# Editing a nanobody against a HicA family toxin

The target is a bacterial HicA family toxin from a type II toxin-antitoxin system.

Target sequence: MARLPVCSGEEAVRAFVRAGWQLARQKGSHLSLTKPGNPNVLTVPLHRELDRGLLRALIRKAGLTVEEFEKLLR

Starting nanobody, numbered sequentially: QVKLEESGGGLVQAGGSLRLSCAASGRTSGIVLMGWFRQTPGKERELVAAITWRLGITHYADSVKGRFTISRDNAKSTVYLQMNSLKPEDTAVYYCAANLDYDPRRYWGPGTQVTVSS

Predicted complex (target, then binder):
Amino acid sequence: MARLPVCSGEEAVRAFVRAGWQLARQKGSHLSLTKPGNPNVLTVPLHRELDRGLLRALIRKAGLTVEEFEKLLR
Amino acid sequence: QVKLEESGGGLVQAGGSLRLSCAASGRTSGIVLMGWFRQTPGKERELVAAITWRLGITHYADSVKGRFTISRDNAKSTVYLQMNSLKPEDTAVYYCAANLDYDPRRYWGPGTQVTVSS
Repeated sequence: MARLPVCSGEEAVRAFVRAGWQLARQKGSHLSLTKPGNPNVLTVPLHRELDRGLLRALIRKAGLTVEEFEKLLR
Repeated sequence: QVKLEESGGGLVQAGGSLRLSCAASGRTSGIVLMGWFRQTPGKERELVAAITWRLGITHYADSVKGRFTISRDNAKSTVYLQMNSLKPEDTAVYYCAANLDYDPRRYWGPGTQVTVSS
């Protein structure tokens, strides 16, 4: 039931780093993150506000609930 | 529309330190990422370090991790590269780069030479 937060690309990257994801690559204004033992790659555009559908997909790929992600944004 | 200008390059002995600066001017309000690349003759520019503009999240090439530190001063639209424990392999032209929100282009400075003698 937790609402999907509004956040920037940088804020999302910081939250994923707090969840154990590591910056691996950058291309243009996009950052790619990886996590040891996880085959997924998170690609985060550094927009000042992320598209909500994209954010939800990234949270799912990261293996997080929306509630867990929201706590990491603080 | 963004102009970048590097300074701080020069000649230094191995083991020494240098601090590079890059000032951005023009339409700087859209900057989301700045960084440093380096290039030796005959090779492509390679990423050295990058920093996100608002939150200061950093990324380093493996070859410089632990030796180089990137930082920024948002008020001056300036990014810095502190280079410690320099090695002859660090000899290159160092380029400042910036990316703006919703702009696929990367903007480049003219570069500054760093030469590390053994």

Every structure and binding outcome described here is computed rather than measured.

## 1. R106Q

After R106Q, the nanobody is predicted to bind tighter. The CDR3 arginine only grazes target Q26, K27 and G28, and glutamine grazes just Q26. Elsewhere, binder W53 gains a backbone hydrogen bond to target E10, while binder L47 loses its packing against Q26 and binder D101 its salt bridge to target R48. Removing a positive charge near K27 may help, but the contacts offer no clear explanation. This mutant becomes the parent, the design on which further edits are made.

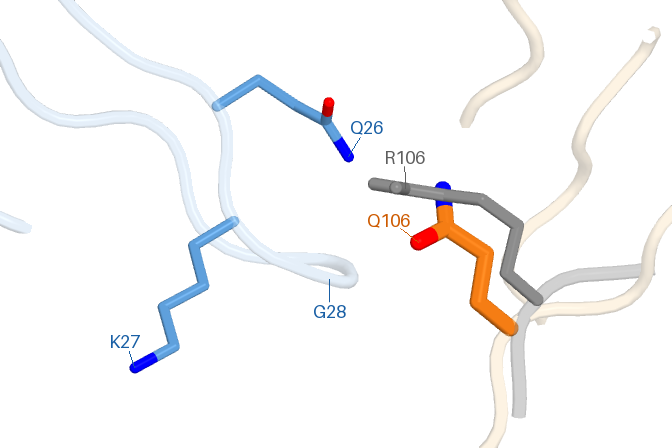
R106Q beside target Q26, K27 and G28, with the old side chain gray, the new one orange and the target's residues blue. Dashes in these pictures mark polar contacts in a single prediction; the text follows the consensus of the predictions, so the two can differ.

## 2. T58A

The T58A mutant's predicted engagement with the target fades sharply. In the parent, this CDR2 threonine only brushes target L23, yet with alanine the nanobody cannot be placed reliably. So slight a contact does not explain the loss. Threonine favors extended backbones, so it may support the strand carrying binder I57 and H59. The parent keeps T58.

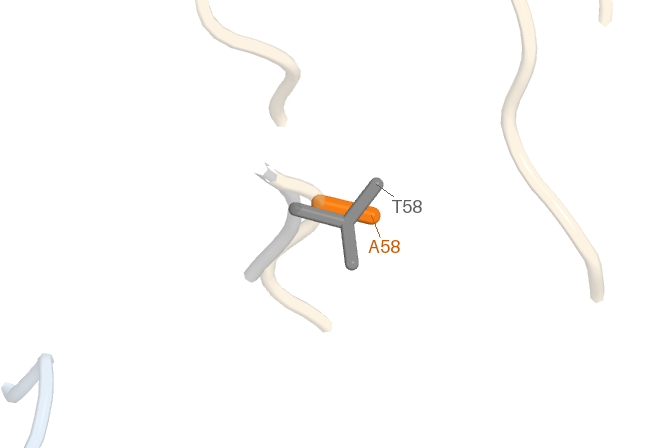
T58A, with the mutant laid onto the parent's pose.

## 3. W53Y and D101L

W53Y with D101L: a much worse binder, by prediction. In CDR2, the backbone hydrogen bond from position 53 to target E10 dwindles to a faint touch. In CDR3, leucine packs against target H47 and R48 but cannot reproduce aspartate's hydrogen bonds to H47 and the R48 backbone. Binder S29 also loses its backbone bond to R48. The lost polar contacts plausibly matter, though the blame cannot be divided between the edits. Both are dropped.

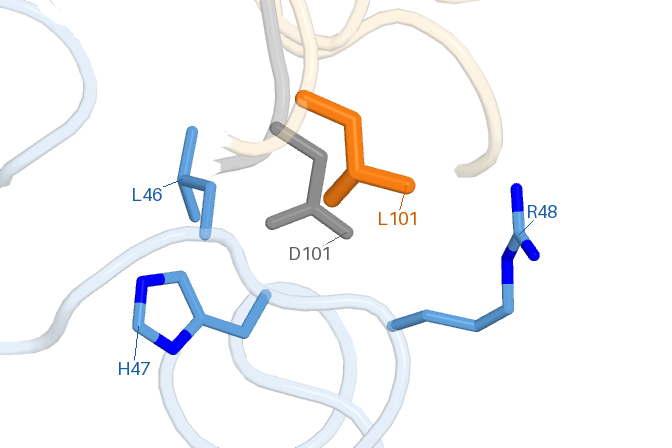
D101L beside target L46, H47 and R48.

## 4. N99F

The model suggests that N99F leaves affinity higher than before. Both side chains at this CDR3 position rest against target G28 and S29. Glycine and serine leave the target's loop backbone fairly exposed, and a flat aromatic ring may cover that surface better than a small polar amide does. N99F joins R106Q in the parent.

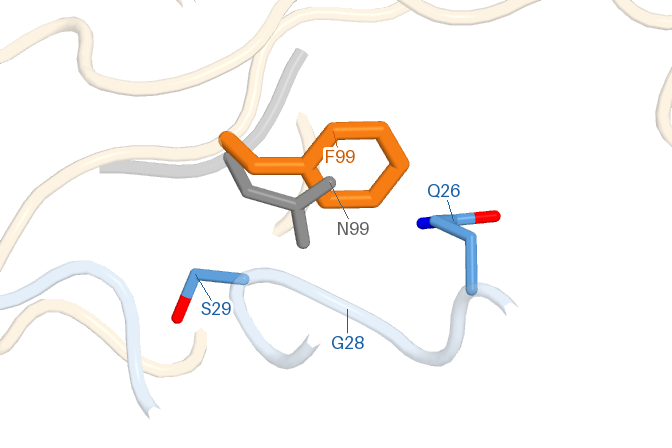
N99F beside target Q26, G28 and S29.

## 5. G56Q and Y102L

Modelling G56Q with Y102L suggests essentially unchanged binding. CDR2 position 56 only skims target E10, as either glycine or glutamine. In CDR3, Y102 lies against target H47, whereas leucine finds no lasting contact. The tyrosine's packing may be worth little, unless the two edits offset each other. Neither is carried forward.

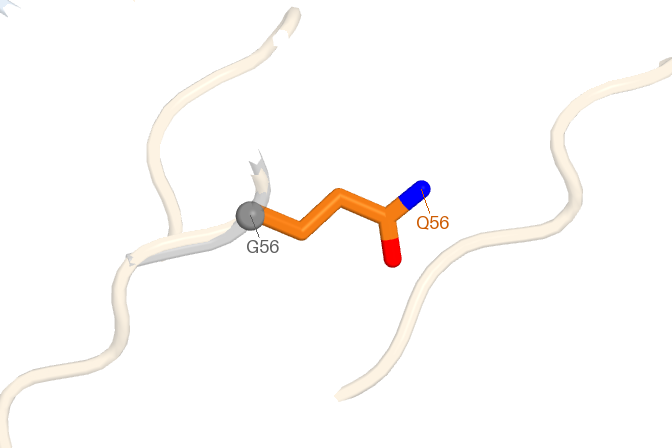
A close-up of G56Q on the binder.

## 6. S29D and D101T

After S29D and D101T, the nanobody is expected to bind more loosely. Binder position 29, in CDR1, keeps its backbone hydrogen bond to target R48. T101 gives up aspartate's contacts with target H47 and the R48 backbone, and bonds to the backbone of target L46 instead. That looks like a poor exchange, but a cost from the new CDR1 charge cannot be excluded. The parent stays as it is.

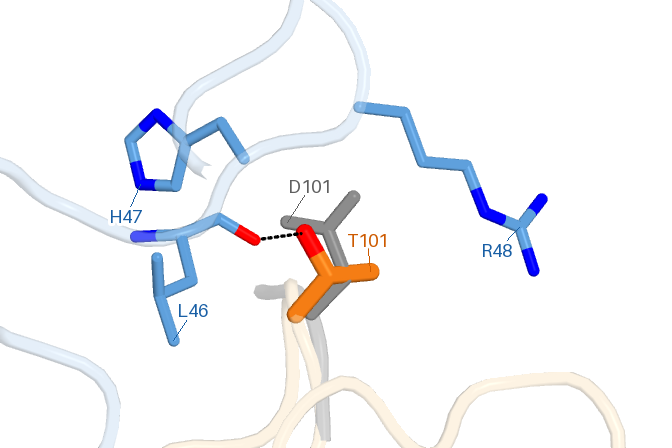
D101T beside target L46, H47 and R48.

## 7. L55Y

The L55Y mutant's modelled engagement remains about steady. Like leucine, tyrosine at this CDR2 position lies against E10, E11 and R14 on the target helix and makes a backbone hydrogen bond to E10. Binder I57 picks up target L23, while binder S29 loses its bond to target R48. Either side chain seems able to cover the carbon stems of these charged helix residues. The parent keeps leucine.

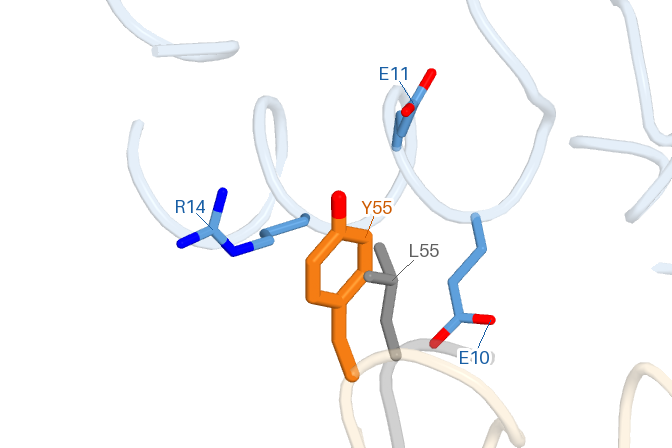
L55Y beside target E10, E11 and R14.

## 8. F99A

F99A: a worse binder in the prediction. Alanine still touches target G28 and S29, and binder Q106 even gains a hydrogen bond to the G28 backbone. Since asparagine, phenylalanine and alanine all reach the same partners, phenylalanine's advantage probably lies in how much of their surface it covers. F99 stays.

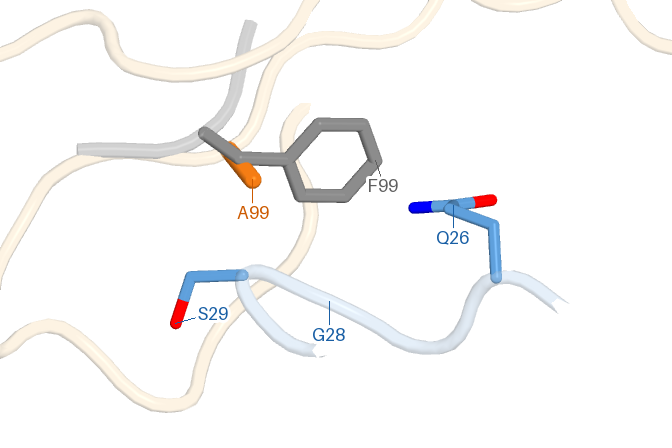
F99A beside target Q26, G28 and S29.

## 9. L55G

The model suggests that L55G leaves affinity far lower than before. Glycine removes the side chain that covers target E10, E11 and R14, and no dependable bound arrangement emerges. It could in principle still make the backbone hydrogen bond, so lost packing or a floppier CDR2 is the likelier cause. The edit is discarded.

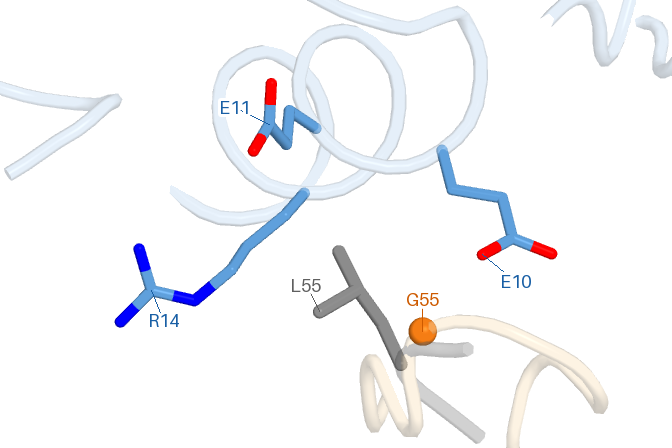
L55G beside target E10, E11 and R14.

## 10. I57N

Modelling I57N suggests much poorer binding. The CDR2 isoleucine sits against target V13 and R14, while asparagine retains only V13. Binder F99 also loses contact with target S29. New contacts do appear: binder R54 meets target E11, binder G56 makes a backbone hydrogen bond to target E10, and binder D101 forms a salt bridge with target R48. They apparently cannot pay for putting a polar amide on a hydrophobic patch. The parent keeps I57.

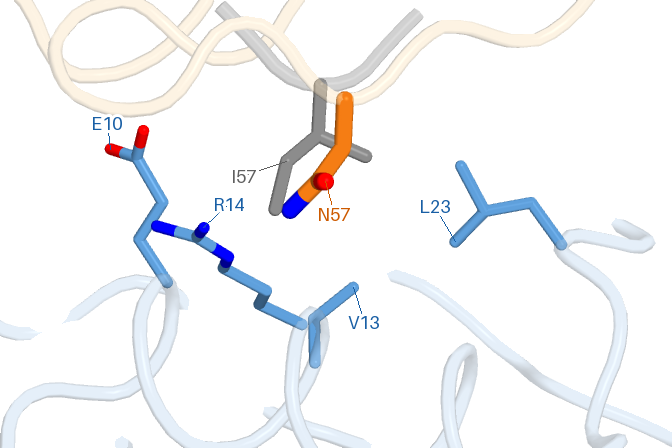
I57N beside target E10, V13, R14 and L23.

## 11. V32W and L100S

After V32W and L100S, the nanobody is predicted to bind far more loosely. In the parent, CDR1 V32 nestles against target L46, and CDR3 L100 hardly reaches target S29. The mutant has no trustworthy placement. Tryptophan may be too bulky beside L46, or serine may unsettle CDR3, and this pair cannot distinguish the two. Neither edit is kept.

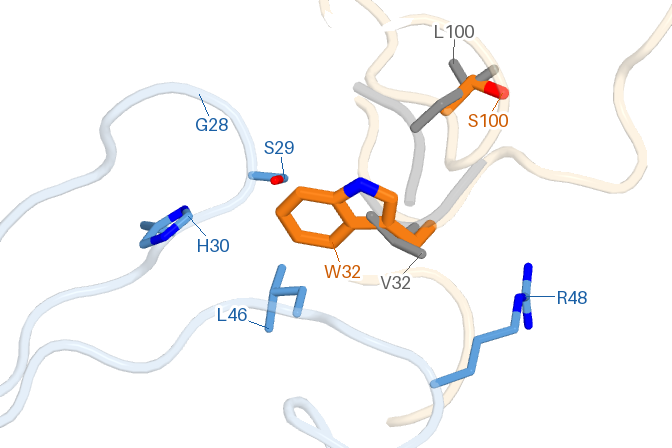
V32W and L100S laid onto the parent's pose, with target G28, S29, H30, L46 and R48.

## 12. L55R

The L55R mutant's computed engagement falls steeply. Leucine's packing on the target helix gives way to an uncertain pose. Arginine might look like a natural partner for target E10 and E11, but target R14 is close too, and partly burying a charge is costly. Taken with the tyrosine and glycine mutants, this suggests a need for uncharged bulk. L55 stays.

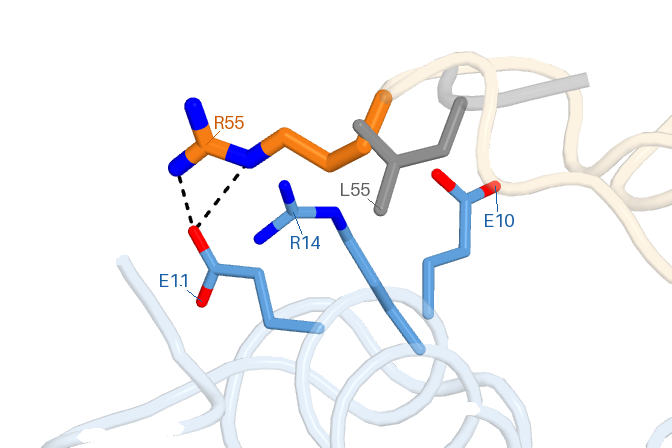
L55R beside target E10, E11 and R14.

## 13. Y102L

Y102L alone: no real change in predicted binding. Tyrosine's packing against target H47 shrinks to a glancing touch with leucine. This agrees with mutant 5, now without G56Q to complicate the reading, and suggests that the ring contributes little. The parent is unchanged.

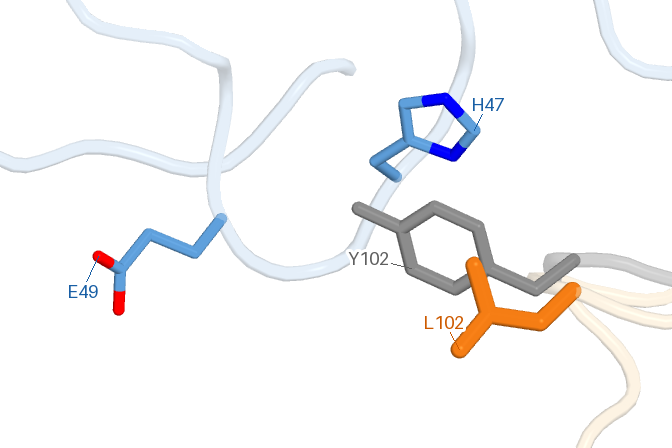
Y102L beside target H47 and E49.

## 14. V32I and L100I

The model suggests that V32I with L100I leaves affinity about where it was. Binder I32 keeps target L46 and also reaches target S29, while binder I100 has no persistent contact. Binder F99 loses target S29, and framework L47 regains target Q26. These conservative hydrophobic swaps seem to redistribute packing without improving it, and neither is adopted.

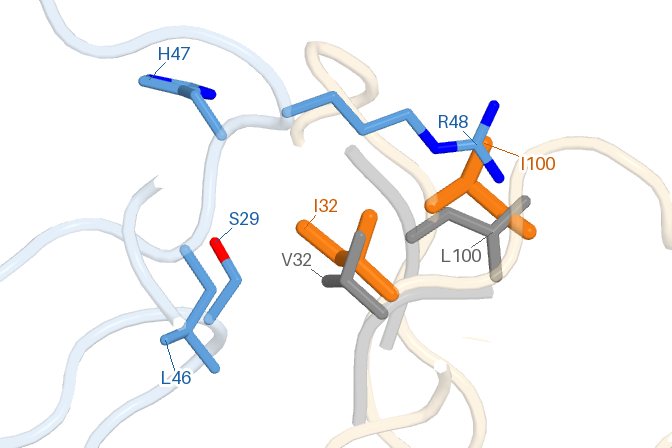
V32I and L100I beside target S29, L46, H47 and R48.

## 15. Y102Q

Modelling Y102Q suggests binding much like the parent's. Glutamine gives up the packing against target H47 and finds no stable replacement. With both a hydrophobic and a polar substitute tolerated, the tyrosine looks dispensable, but glutamine brings no advantage and is not kept.

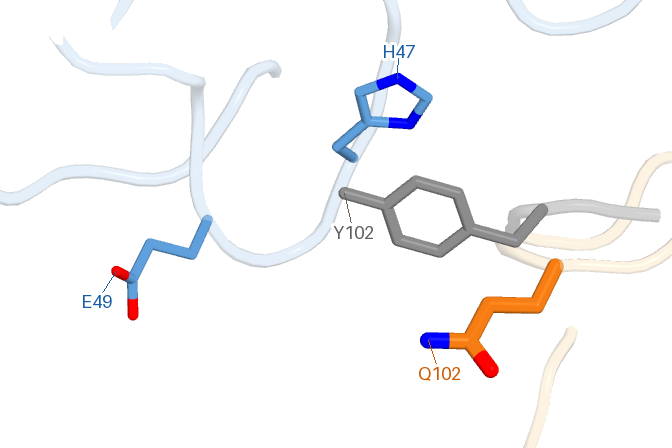
Y102Q beside target H47 and E49.

## 16. S29R

After S29R in CDR1, the nanobody is expected to bind about as before. The hydrogen bond to target R48 survives, as it does with aspartate in mutant 6. It comes from the binder's backbone, which probably explains why such different side chains preserve it. The parent keeps serine.

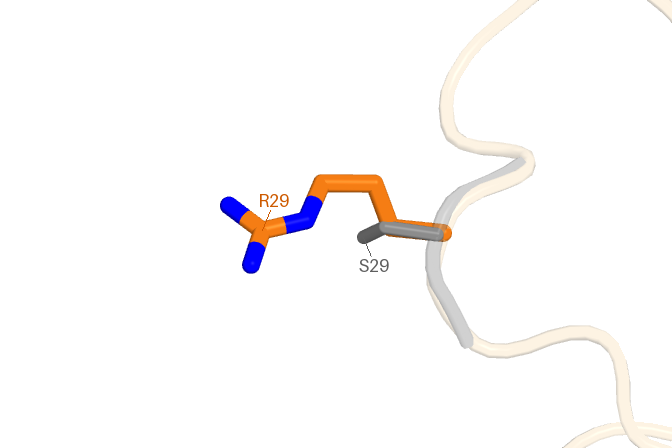
A close-up of S29R on the binder.

## 17. D101E

The D101E mutant's predicted engagement holds roughly steady. Glutamate loses the hydrogen bond to target H47 but still lies against it and still bonds to the backbone of target R48. It also adds packing and a salt bridge with R48. The longer acid appears to trade one polar contact for another of similar value. D101 stays.

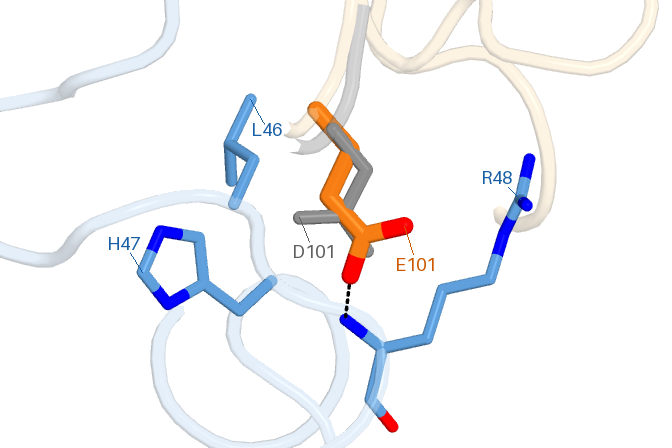
D101E beside target L46, H47 and R48.

## 18. V32N and D101L

V32N with D101L: a far worse binder, as modelled. No reliable pose emerges, so any explanation rests on the parent's contacts. Asparagine would put a polar group against target L46, and leucine would remove the carboxylate that bonds to target H47 and R48. Both mutants containing D101L fare badly, but each has a second edit, so its own cost remains unknown. The pair is dropped.

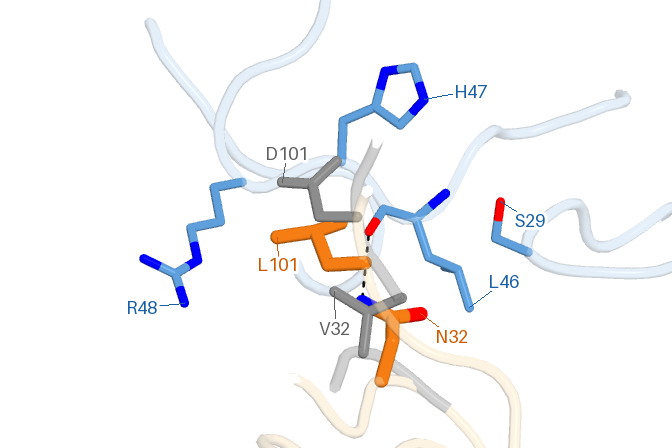
D101L and V32N beside target S29, L46, H47 and R48.

## 19. H59L and Y102R

The model suggests that H59L with Y102R raises affinity above the parent's. In CDR2, histidine touches target L23 and A24, and leucine extends that contact along the strand to R25 and Q26. In CDR3, arginine keeps the packing against target H47 and adds a hydrogen bond to the backbone of target E49. Meanwhile, binder D101 loses its hydrogen bonds to H47 and the R48 backbone. Broader strand packing, the new bond or both may outweigh that loss. The two edits are carried forward together.

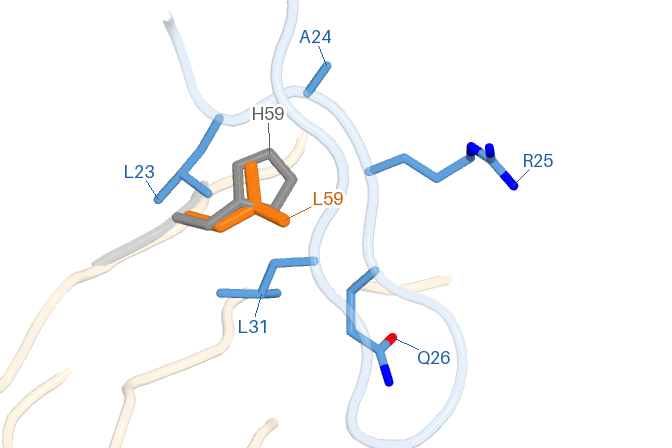
H59L beside target L23, A24, R25, Q26 and L31.

## The resulting design

Mutant 19 is the best design overall. It carries H59L, N99F, Y102R and R106Q, has a confidently modelled interface, and is predicted to bind far better than the starting nanobody.

Final sequence: QVKLEESGGGLVQAGGSLRLSCAASGRTSGIVLMGWFRQTPGKERELVAAITWRLGITLYADSVKGRFTISRDNAKSTVYLQMNSLKPEDTAVYYCAAFLDRDPRQYWGPGTQVTVSS

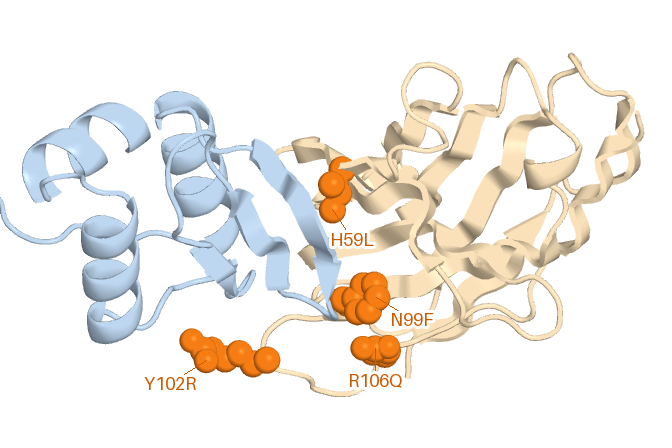
The whole final complex, with the target pale blue, the binder pale orange and the side chains that differ from the start as orange spheres.

## What this target wants from a binder

On the target helix, the predictions favor uncharged bulk from CDR2: leucine or tyrosine at binder 55 over target E10, E11 and R14, and isoleucine at binder 57 against V13 and R14. Polar contacts surround this packing. Binder T52 and the backbones of R54 and L55 bond to target E10, and R54 forms a salt bridge with target E11. Binder T58 is favored despite its minimal contact.

Along the target's strand and the loop that follows, they favor phenylalanine at binder 99 over target G28 and S29. Leucine at binder 59, spanning target L23 to Q26, is favored in combination with R102. Binder L33 and F37 also meet Q26, and glutamine is preferred to arginine at binder 106.

At the target loop from L46 to E49, the favored designs place a modest hydrophobic residue, valine or isoleucine, at binder 32 against L46. They also keep an acid at binder 101 near R48, although its hydrogen bonds are not indispensable. Binder positions 29 and 102 accept varied side chains.

The predictions argue against glycine or arginine at binder 55, asparagine at 57, and alanine at 58 or 99. Tryptophan or asparagine at 32, leucine or threonine at 101, W53Y and L100S also look risky, though that evidence comes only from paired edits.